A protein that binds this site has to satisfy two surfaces at once. One is the exposed edge of a β-sheet, where backbone pairing is available to any strand that lies alongside it. The other is a set of helices that mixes small, greasy patches with charged and polar side chains. A binder must bury hydrophobic groups without stranding polar ones, and must match charges along the rim.

The target is a ribonuclease H1-like protein from the fish Pelmatolapia mariae; enzymes of this family cut the RNA strand of RNA–DNA hybrids. The structures and binding effects described here are all computed by a prediction model, not measured, and real binding may differ.

Target sequence: MEGAEDLFTDACCFRDEKEGLKAGYAVVSKRGEQLEVIKAAKLEGQQSAQRAEVIALIEALKYAQGKKINIYTDSAYAFGAAHVELGQWKRAGFLTTNQQPIKHEKEMKALEEALEGPLEVAIIKCKGHDDSATWVARGNRAADEAAS

Starting binder, a 93-residue minibinder: GEPEIAYYERVEDPNNGLGWRNINSLETQVKLTYKFIKELSKKYKNNKKIRRLLKETIKAYKEKDYEKAFKLLHQIFREVMDLEEEEEEEELQ

Co-folded model of the target and the binder:
Amino acid sequence: MEGAEDLFTDACCFRDEKEGLKAGYAVVSKRGEQLEVIKAAKLEGQQSAQRAEVIALIEALKYAQGKKINIYTDSAYAFGAAHVELGQWKRAGFLTTNQQPIKHEKEMKALEEALEGPLEVAIIKCKGHDDSATWVARGNRAADEAAS
Amino acid sequence: GEPEIAYYERVEDPNNGLGWRNINSLETQVKLTYKFIKELSKKYKNNKKIRRLLKETIKAYKEKDYEKAFKLLHQIFREVMDLEEEEEEEELQ
């Protein structure tokens, strides 16, 4: 989407011998060759790679209130949460066919709310760990580094 | 192949106020979602339930029942998410 700010999200998840599973996430803005870490944080609450990836997406949307944005993610789960899960949930009136809550309901409600902030959003799936010199691959690597 | 893109815009909805929508047609959404889901489910191509749901999705698409096709794709997405979560639990043991 032309005229939009470009954001890159990523998350990490690892097992700590003492504390168990730990996750972190990051949002990086890229303008030309200039990179800025908008947010890098440890995941609060339940530790999950899936939660971290979706929360990074939510934080990118919150940063972008009133703006046109492209959000690049290498996460199938973040892309699918926005495109598939939320899309079907909204069609079903925010309930499953059996009127039960959708999995990760709290995160899905937060994602839906955050989508109302920007003027326009494109959520773009890119390859993770792409070693190429392409502009998208460089942005993705910066987000991956910030999330570590 | 074409990039996998989800586009959303703010819209005024008479029933719900300000909200969002995917700006692709439902048919286009089904096509893009099928590409995404097929790749996502590749690791599980031998899973009987996922194989059945994929076949049903193709049938619904050929019948131009795009709402049914999208619902089936969503079911596959949830199945894959559950399988990935189960694998993560086993790795933590």

In the starting model, the binder's first strand (residues 5 to 10) pairs with the target strand running from Glu120 to Lys125. Binder helices 1 and 3 cover the target helix around Ala76 to Gln88, with binder Phe36 and Phe77 among the buried groups. Binder Asp82 and Glu85 form salt bridges with target Lys103. This starting binder is the first running best.

### Design 1: Tyr8Phe, Phe36Val and Phe77Leu

Three aromatic residues change together. Tyr8, on strand 1, packs on target Ala82, Leu115 and Ile123, and its side chain hydrogen-bonds to the backbone of Ala82 and His83. Phe36, on helix 1, packs on Ala76, Phe79, Gly80, Val84 and Lys125; Phe77, on helix 3, packs on Gly80 and Val84. The triple variant's predicted binding to the target falls far short of the running best, which stays in place. The model finds no reliable placement for the new side chains. Lost aromatic bulk is a likely contributor, but the three mutations cannot be separated.

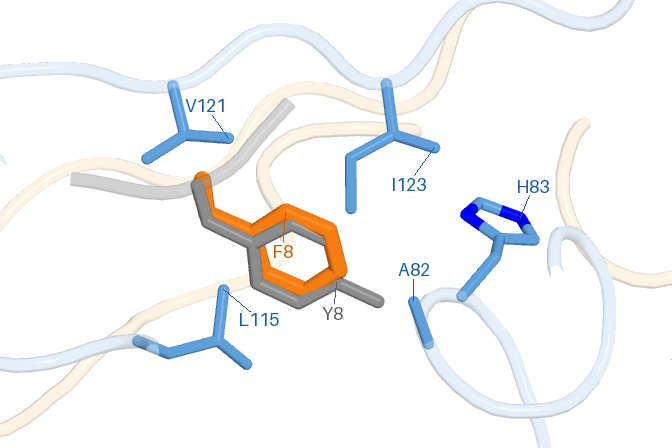
Tyr8Phe beside target residues Ala82, His83, Leu115, Val121 and Ile123, with the old side chain in gray, the new one in orange and the target in blue. Here and below, any dashes link polar atoms that lie close in one sampled model; the description keeps to bonds found in a majority of the models.

### Design 2: Glu9Gln and Phe77Val

Glu9, on strand 1, has no steady contact with the target. Phe77 again starts out packed on target Gly80 and Val84. Together, Glu9Gln and Phe77Val make predicted binding much weaker, and neither is kept. Once more no dependable pose emerges. Valine is much smaller than phenylalanine and may fill the helix surface poorly, though the share owed to Glu9Gln is unknown.

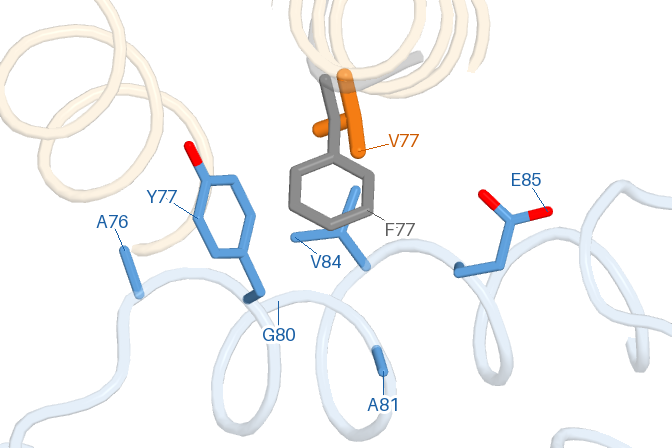
Phe77Val, laid onto the earlier design's pose, near target residues Ala76, Tyr77, Gly80, Ala81, Val84 and Glu85.

### Design 3: Trp20Tyr

Trp20, on strand 2, packs on target Leu115, while its backbone hydrogen-bonds to Lys90. It seems that the Trp20Tyr variant binds the target more strongly than the running best, as far as the model can predict, and it becomes the new running best. Tyr20 keeps both contacts and also packs on target Glu116. A smaller aromatic ring with a polar hydroxyl may suit this mixed greasy and charged patch better.

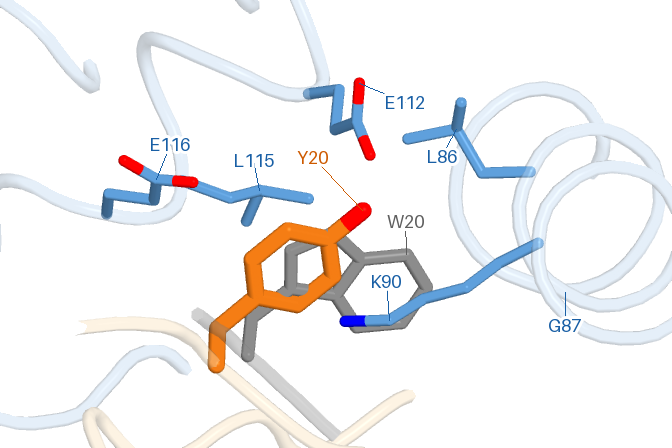
Trp20Tyr near target residues Leu86, Gly87, Lys90, Glu112, Leu115 and Glu116.

### Design 4: Ala6Val and Phe70His

Ala6, on strand 1, packs on target His83 and pairs through its backbone with Ile123. Phe70, on helix 3, packs on target Val84 and Gln88. What happens to predicted binding with this pair is that it goes down, so the running best stands. Val6 keeps the pairing and adds contact with target Phe79, but His70 hardly reaches Val84 or Gln88. The loss of hydrophobic contact at position 70 is a plausible cause, though not an isolated one.

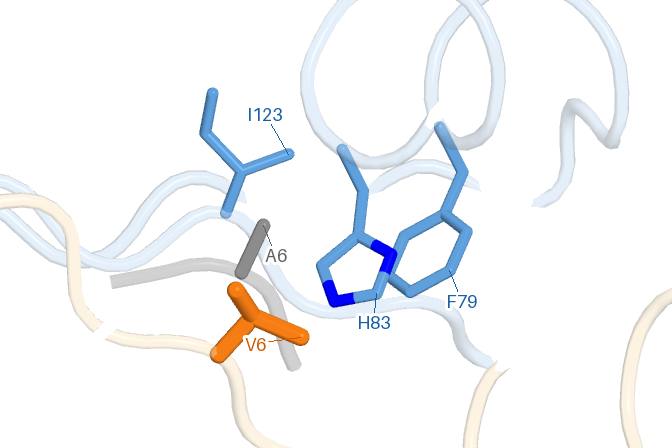
Ala6Val near target residues Phe79, His83 and Ile123.

### Design 5: Tyr8Phe and Phe77Trp

Tyr8 now hydrogen-bonds through its side chain to the backbone of target Ala82 and packs on Ile123. Phe77 packs on target Tyr77, Gly80 and Val84. For Tyr8Phe with Phe77Trp, the predicted binding is improved relative to the running best, and both mutations are carried forward. Phe8 gives up the hydrogen bond but packs on Ala82, Leu115 and Ile123. Trp77 adds contacts with Ala81 and Glu85, and its side chain hydrogen-bonds to the backbone of Ala76. The larger aromatic surface at position 77 probably helps, although the two effects are not separated.

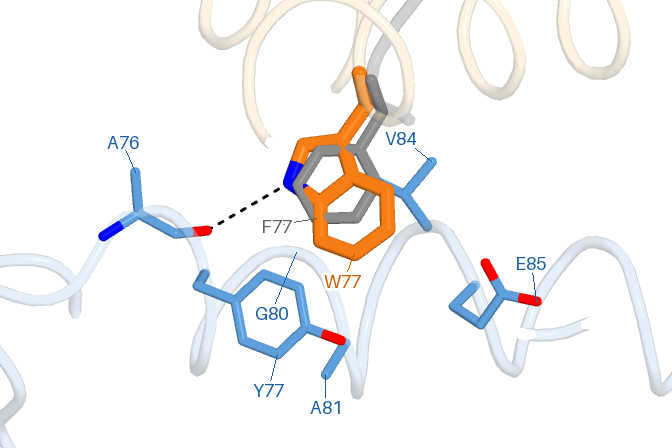
Phe77Trp near target residues Ala76, Tyr77, Gly80, Ala81, Val84 and Glu85.

### Design 6: Arg78His, Glu85Tyr and Glu88Met

All three positions lie on helix 3. Arg78 forms a salt bridge with target Glu85; binder Glu85 packs on target Gln50 and forms a salt bridge with Lys103; Glu88 sits at the margin near Ala49. The three substitutions together reduce predicted affinity for the target and are dropped. His78 retains a hydrogen bond to target Glu85, Tyr85 only packs on Lys103, and Met88 remains marginal. The loss of two salt bridges may account for the decline.

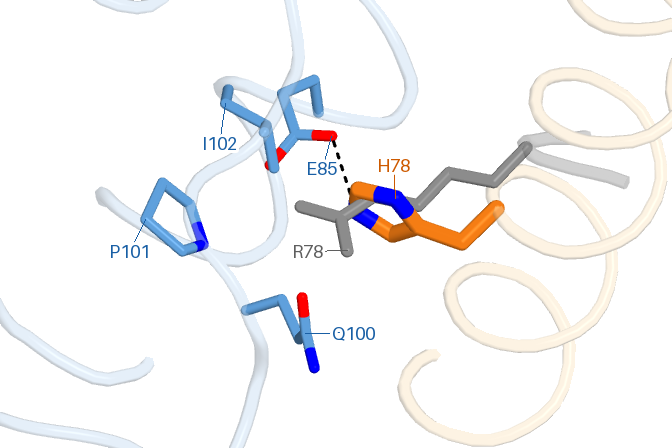
Arg78His near target residues Glu85, Gln100, Pro101 and Ile102.

### Design 7: Glu2Lys

Glu2 lies in the loop before strand 1 and has no steady contact with the target. The Glu2Lys variant's predicted binding underperforms the running best, which is retained. Lys2 makes no steady contact either. The mutation reverses a charge, but the contacts do not explain the result.

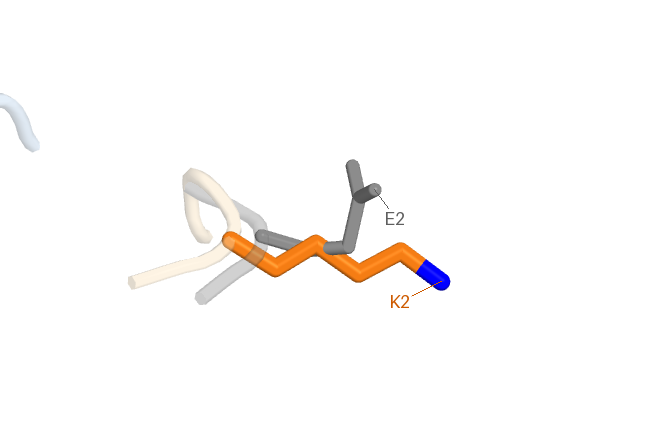
Glu2Lys, with no target residue close enough to be drawn.

### Design 8: Glu4Pro, Leu18Lys and Lys71Ser

Glu4, in the first loop, packs on target Phe79 and pairs through its backbone with Lys125. Leu18, on strand 2, lies at the fringe near Glu116, and Lys71, on helix 3, packs on Gln88. Together these mutations make predicted binding stronger, and all three enter the running best. Pro4 keeps the backbone hydrogen bond and packs on Lys125 as well as Phe79. Lys18 stays at the fringe, and Ser71 largely gives up Gln88. The added nonpolar contact at position 4 may contribute, but no single mutation can claim the gain.

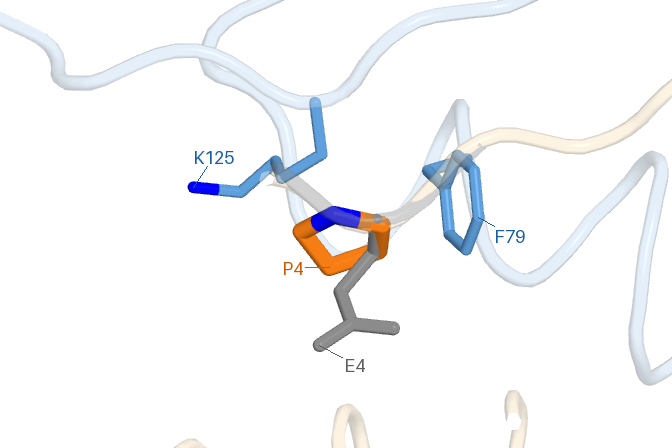
Glu4Pro near target residues Phe79 and Lys125.

### Design 9: Leu40Ile and Phe70His

Leu40, on helix 1, packs on target Ala76. Phe70 now packs on target Val84, Gly87, Gln88 and Arg91. It seems, from the prediction, that this double variant binds the target less strongly than the running best, so neither mutation is kept. Ile40 has only a slight contact with Ala76. His70 packs on Val84 alone and hydrogen-bonds to Arg91. That polar contact may not repay the lost hydrophobic cover, though Leu40Ile could share the blame.

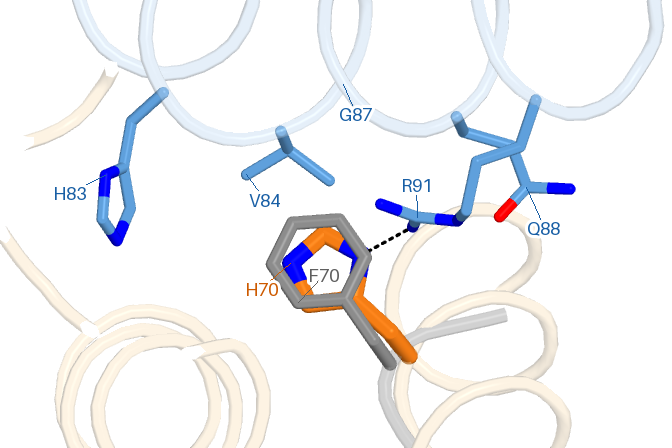
Phe70His near target residues His83, Val84, Gly87, Gln88 and Arg91.

### Design 10: Ala6Ser, Glu9Arg and Arg78His

Ala6 packs on target Phe79 and His83 and pairs with Ile123. Glu9 sits close to target Glu120, a like charge, and Arg78 has its salt bridge with target Glu85. What happens to predicted binding with these three mutations is that it goes down sharply; the running best is unchanged. Arg9 does form a salt bridge with Glu120, and His78 keeps a hydrogen bond to Glu85. Ser6, however, hydrogen-bonds to His83 without the backbone pairing, and Pro4 loses its contacts too. Disturbed strand pairing is a likely reason.

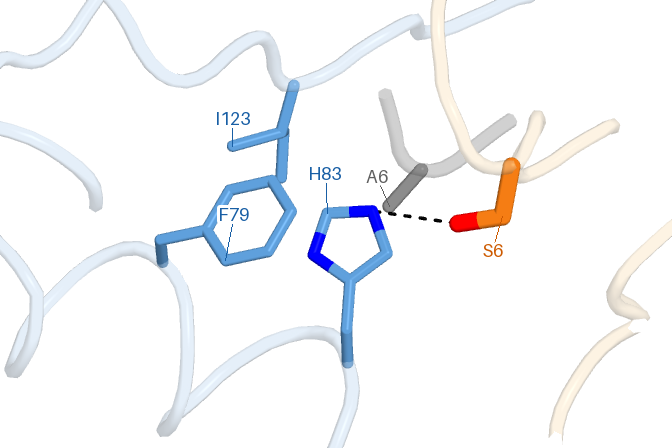
Ala6Ser, in the variant with Glu9Arg and Arg78His, near target residues Phe79, His83 and Ile123.

### Design 11: Ala6Leu

Ala6 starts from the same contacts with Phe79, His83 and Ile123. With Ala6Leu alone, the predicted binding is weakened relative to the running best, and alanine stays. Leu6 keeps the pairing and packs on more of the target, adding Ala82 and Ile123. Elsewhere, Arg78 loses its salt bridge with target Glu85. The larger side chain may be poorly accommodated here despite its extra contacts.

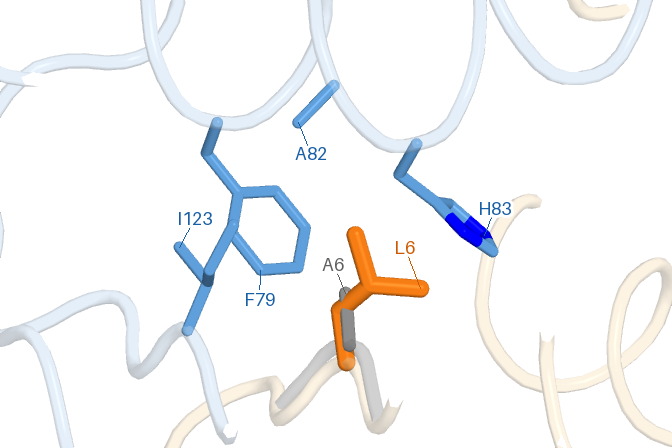
Ala6Leu near target residues Phe79, Ala82, His83 and Ile123.

### Design 12: Ala6Ser and Asn46Lys

Ala6 is at the strand interface; Asn46 is in a loop with no steady target contact. The Ala6Ser and Asn46Lys substitutions are neutral with respect to predicted affinity for the target, and the running best is kept. Ser6 preserves the packing and backbone pairing and adds a hydrogen bond to His83. Lys46 still touches nothing steadily. Serine is close to alanine in size, which may be why it is tolerated.

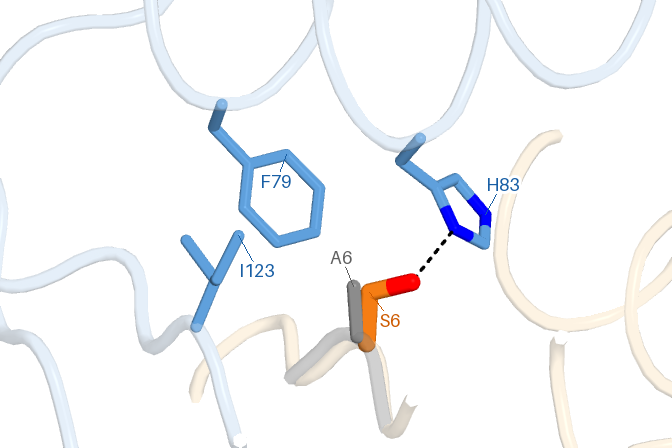
Ala6Ser, in the variant with Asn46Lys, near target residues Phe79, His83 and Ile123.

### Design 13: Ala6Ser and Glu9Arg

This pair revisits Ala6, packed on Phe79 and His83, and Glu9, near target Glu120. The double variant's predicted binding underperforms the running best, and neither mutation is adopted. Arg9 again gains a salt bridge with Glu120, but Ser6 loses its contact with Phe79 and its backbone pairing, and Pro4 loses contact with Lys125. The new charge pair apparently does not offset the disturbed strand.

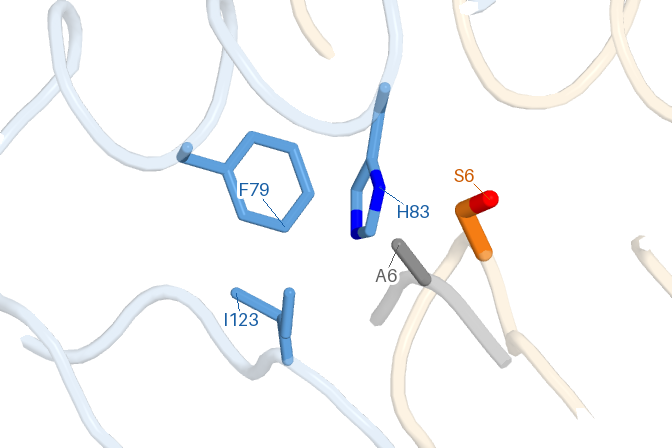
Ala6Ser, in the variant with Glu9Arg, near target residues Phe79, His83 and Ile123.

### Design 14: Ala6Ser

Here Ala6, with its packing and backbone pairing, changes alone. Ala6Ser makes predicted binding no different, and the running best remains as it was. Ser6 keeps every contact and adds a hydrogen bond to His83. Since serine alone costs nothing in the model, Glu9Arg becomes the likelier source of the previous design's loss.

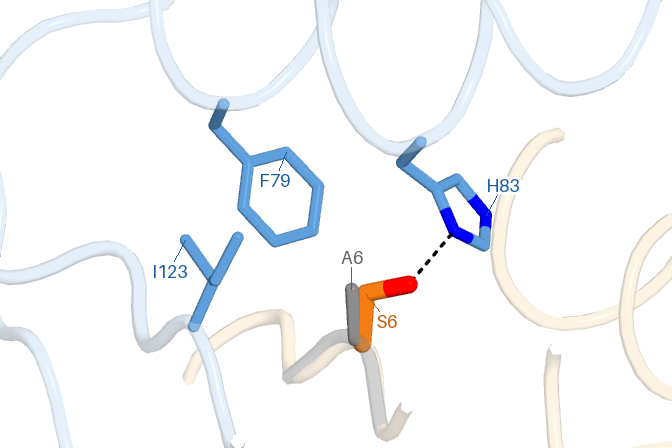
Ala6Ser as a single mutation, near target residues Phe79, His83 and Ile123.

### Design 15: Arg10Leu and Asp82Tyr

Arg10, on strand 1, packs on target Glu116 and Leu119, and its side chain hydrogen-bonds to the backbone of Gly117. Asp82, on helix 3, forms a salt bridge with Lys103. It seems that this variant binds the target far less strongly than the running best, by the model's estimate, and it is set aside. Leu10 keeps the packing and backbone pairing but not the side-chain hydrogen bond, while Tyr82 has no steady contact. Losing both polar anchors may be the reason; their separate costs are unknown.

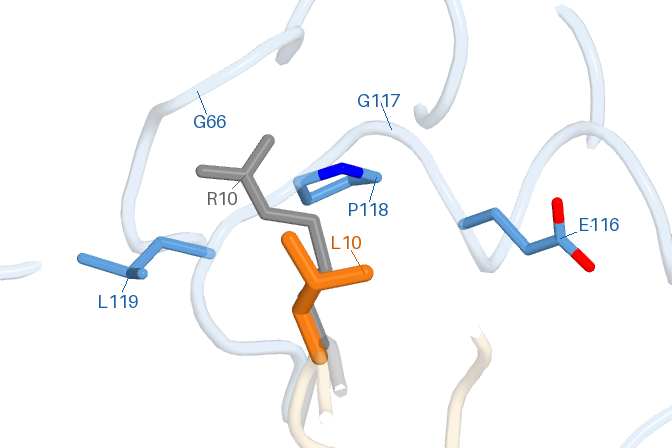
Arg10Leu near target residues Gly66, Glu116, Gly117, Pro118 and Leu119.

### Design 16: Asn46Lys

Asn46 sits in its loop, away from the target. What happens to predicted binding with Asn46Lys alone is that it stays put, and the running best is not replaced. Lys46 makes no steady contact either, which fits the flat result.

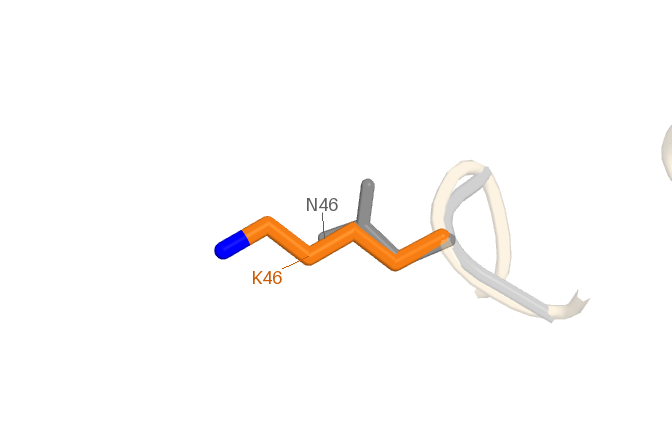
Asn46Lys, with no target residue close enough to be drawn.

### The overall best

The overall best is the design reached with Glu4Pro, Leu18Lys and Lys71Ser, which also carries Trp20Tyr, Tyr8Phe and Phe77Trp. Its predicted binding is far stronger than that of the starting binder.

Final binder sequence: GEPPIAYFERVEDPNNGKGYRNINSLETQVKLTYKFIKELSKKYKNNKKIRRLLKETIKAYKEKDYEKAFSLLHQIWREVMDLEEEEEEEELQ

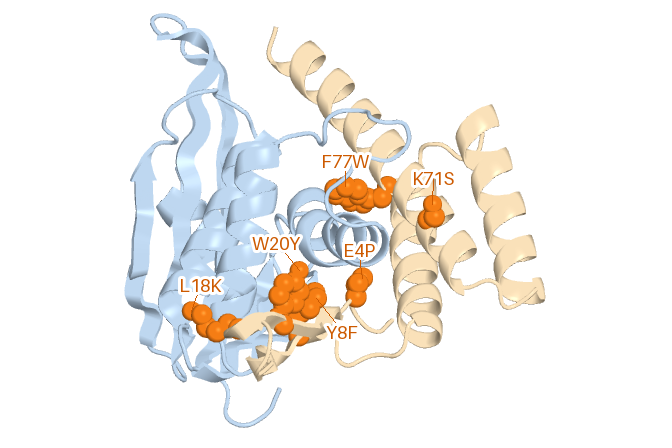
The whole final complex, with the target in pale blue, the binder in pale orange and the side chains that differ from the start shown as orange spheres.

### What this target wants from a binder

The predictions favor a first strand that pairs cleanly with the target's edge strand, Glu120 to Lys125. Position 6 in that strand needs a small side chain: alanine and serine are equivalent, leucine alone is weaker, and valine appears only in a weakened pair. Glu9 is best left alone, since arginine loses ground despite its salt bridge with Glu120. Proline at position 4 and phenylalanine at position 8 are both present in improved designs, but neither has been tested alone.

Over the target helix, the predictions favor broad aromatic cover. Tryptophan at position 77 belongs to an improved pair, whereas leucine and valine there appear only in much weaker combinations. Phenylalanine at position 70 looks preferable to histidine, which is in two weakened pairs. At position 20, tyrosine improves on tryptophan by itself, so the largest ring is not always favored.

Around the rim, charge matching appears to matter. Arg10, Arg78, Asp82 and Glu85 all make polar or ionic contacts, and every design that replaces any of them is weaker, though always in combination with other changes. Distance from the target does not guarantee neutrality: Asn46Lys changes nothing, yet Glu2Lys weakens predicted binding for reasons the contacts do not show. The things to avoid are bulk at position 6, shrunken side chains at position 77, and new charges that disturb the strand pairing.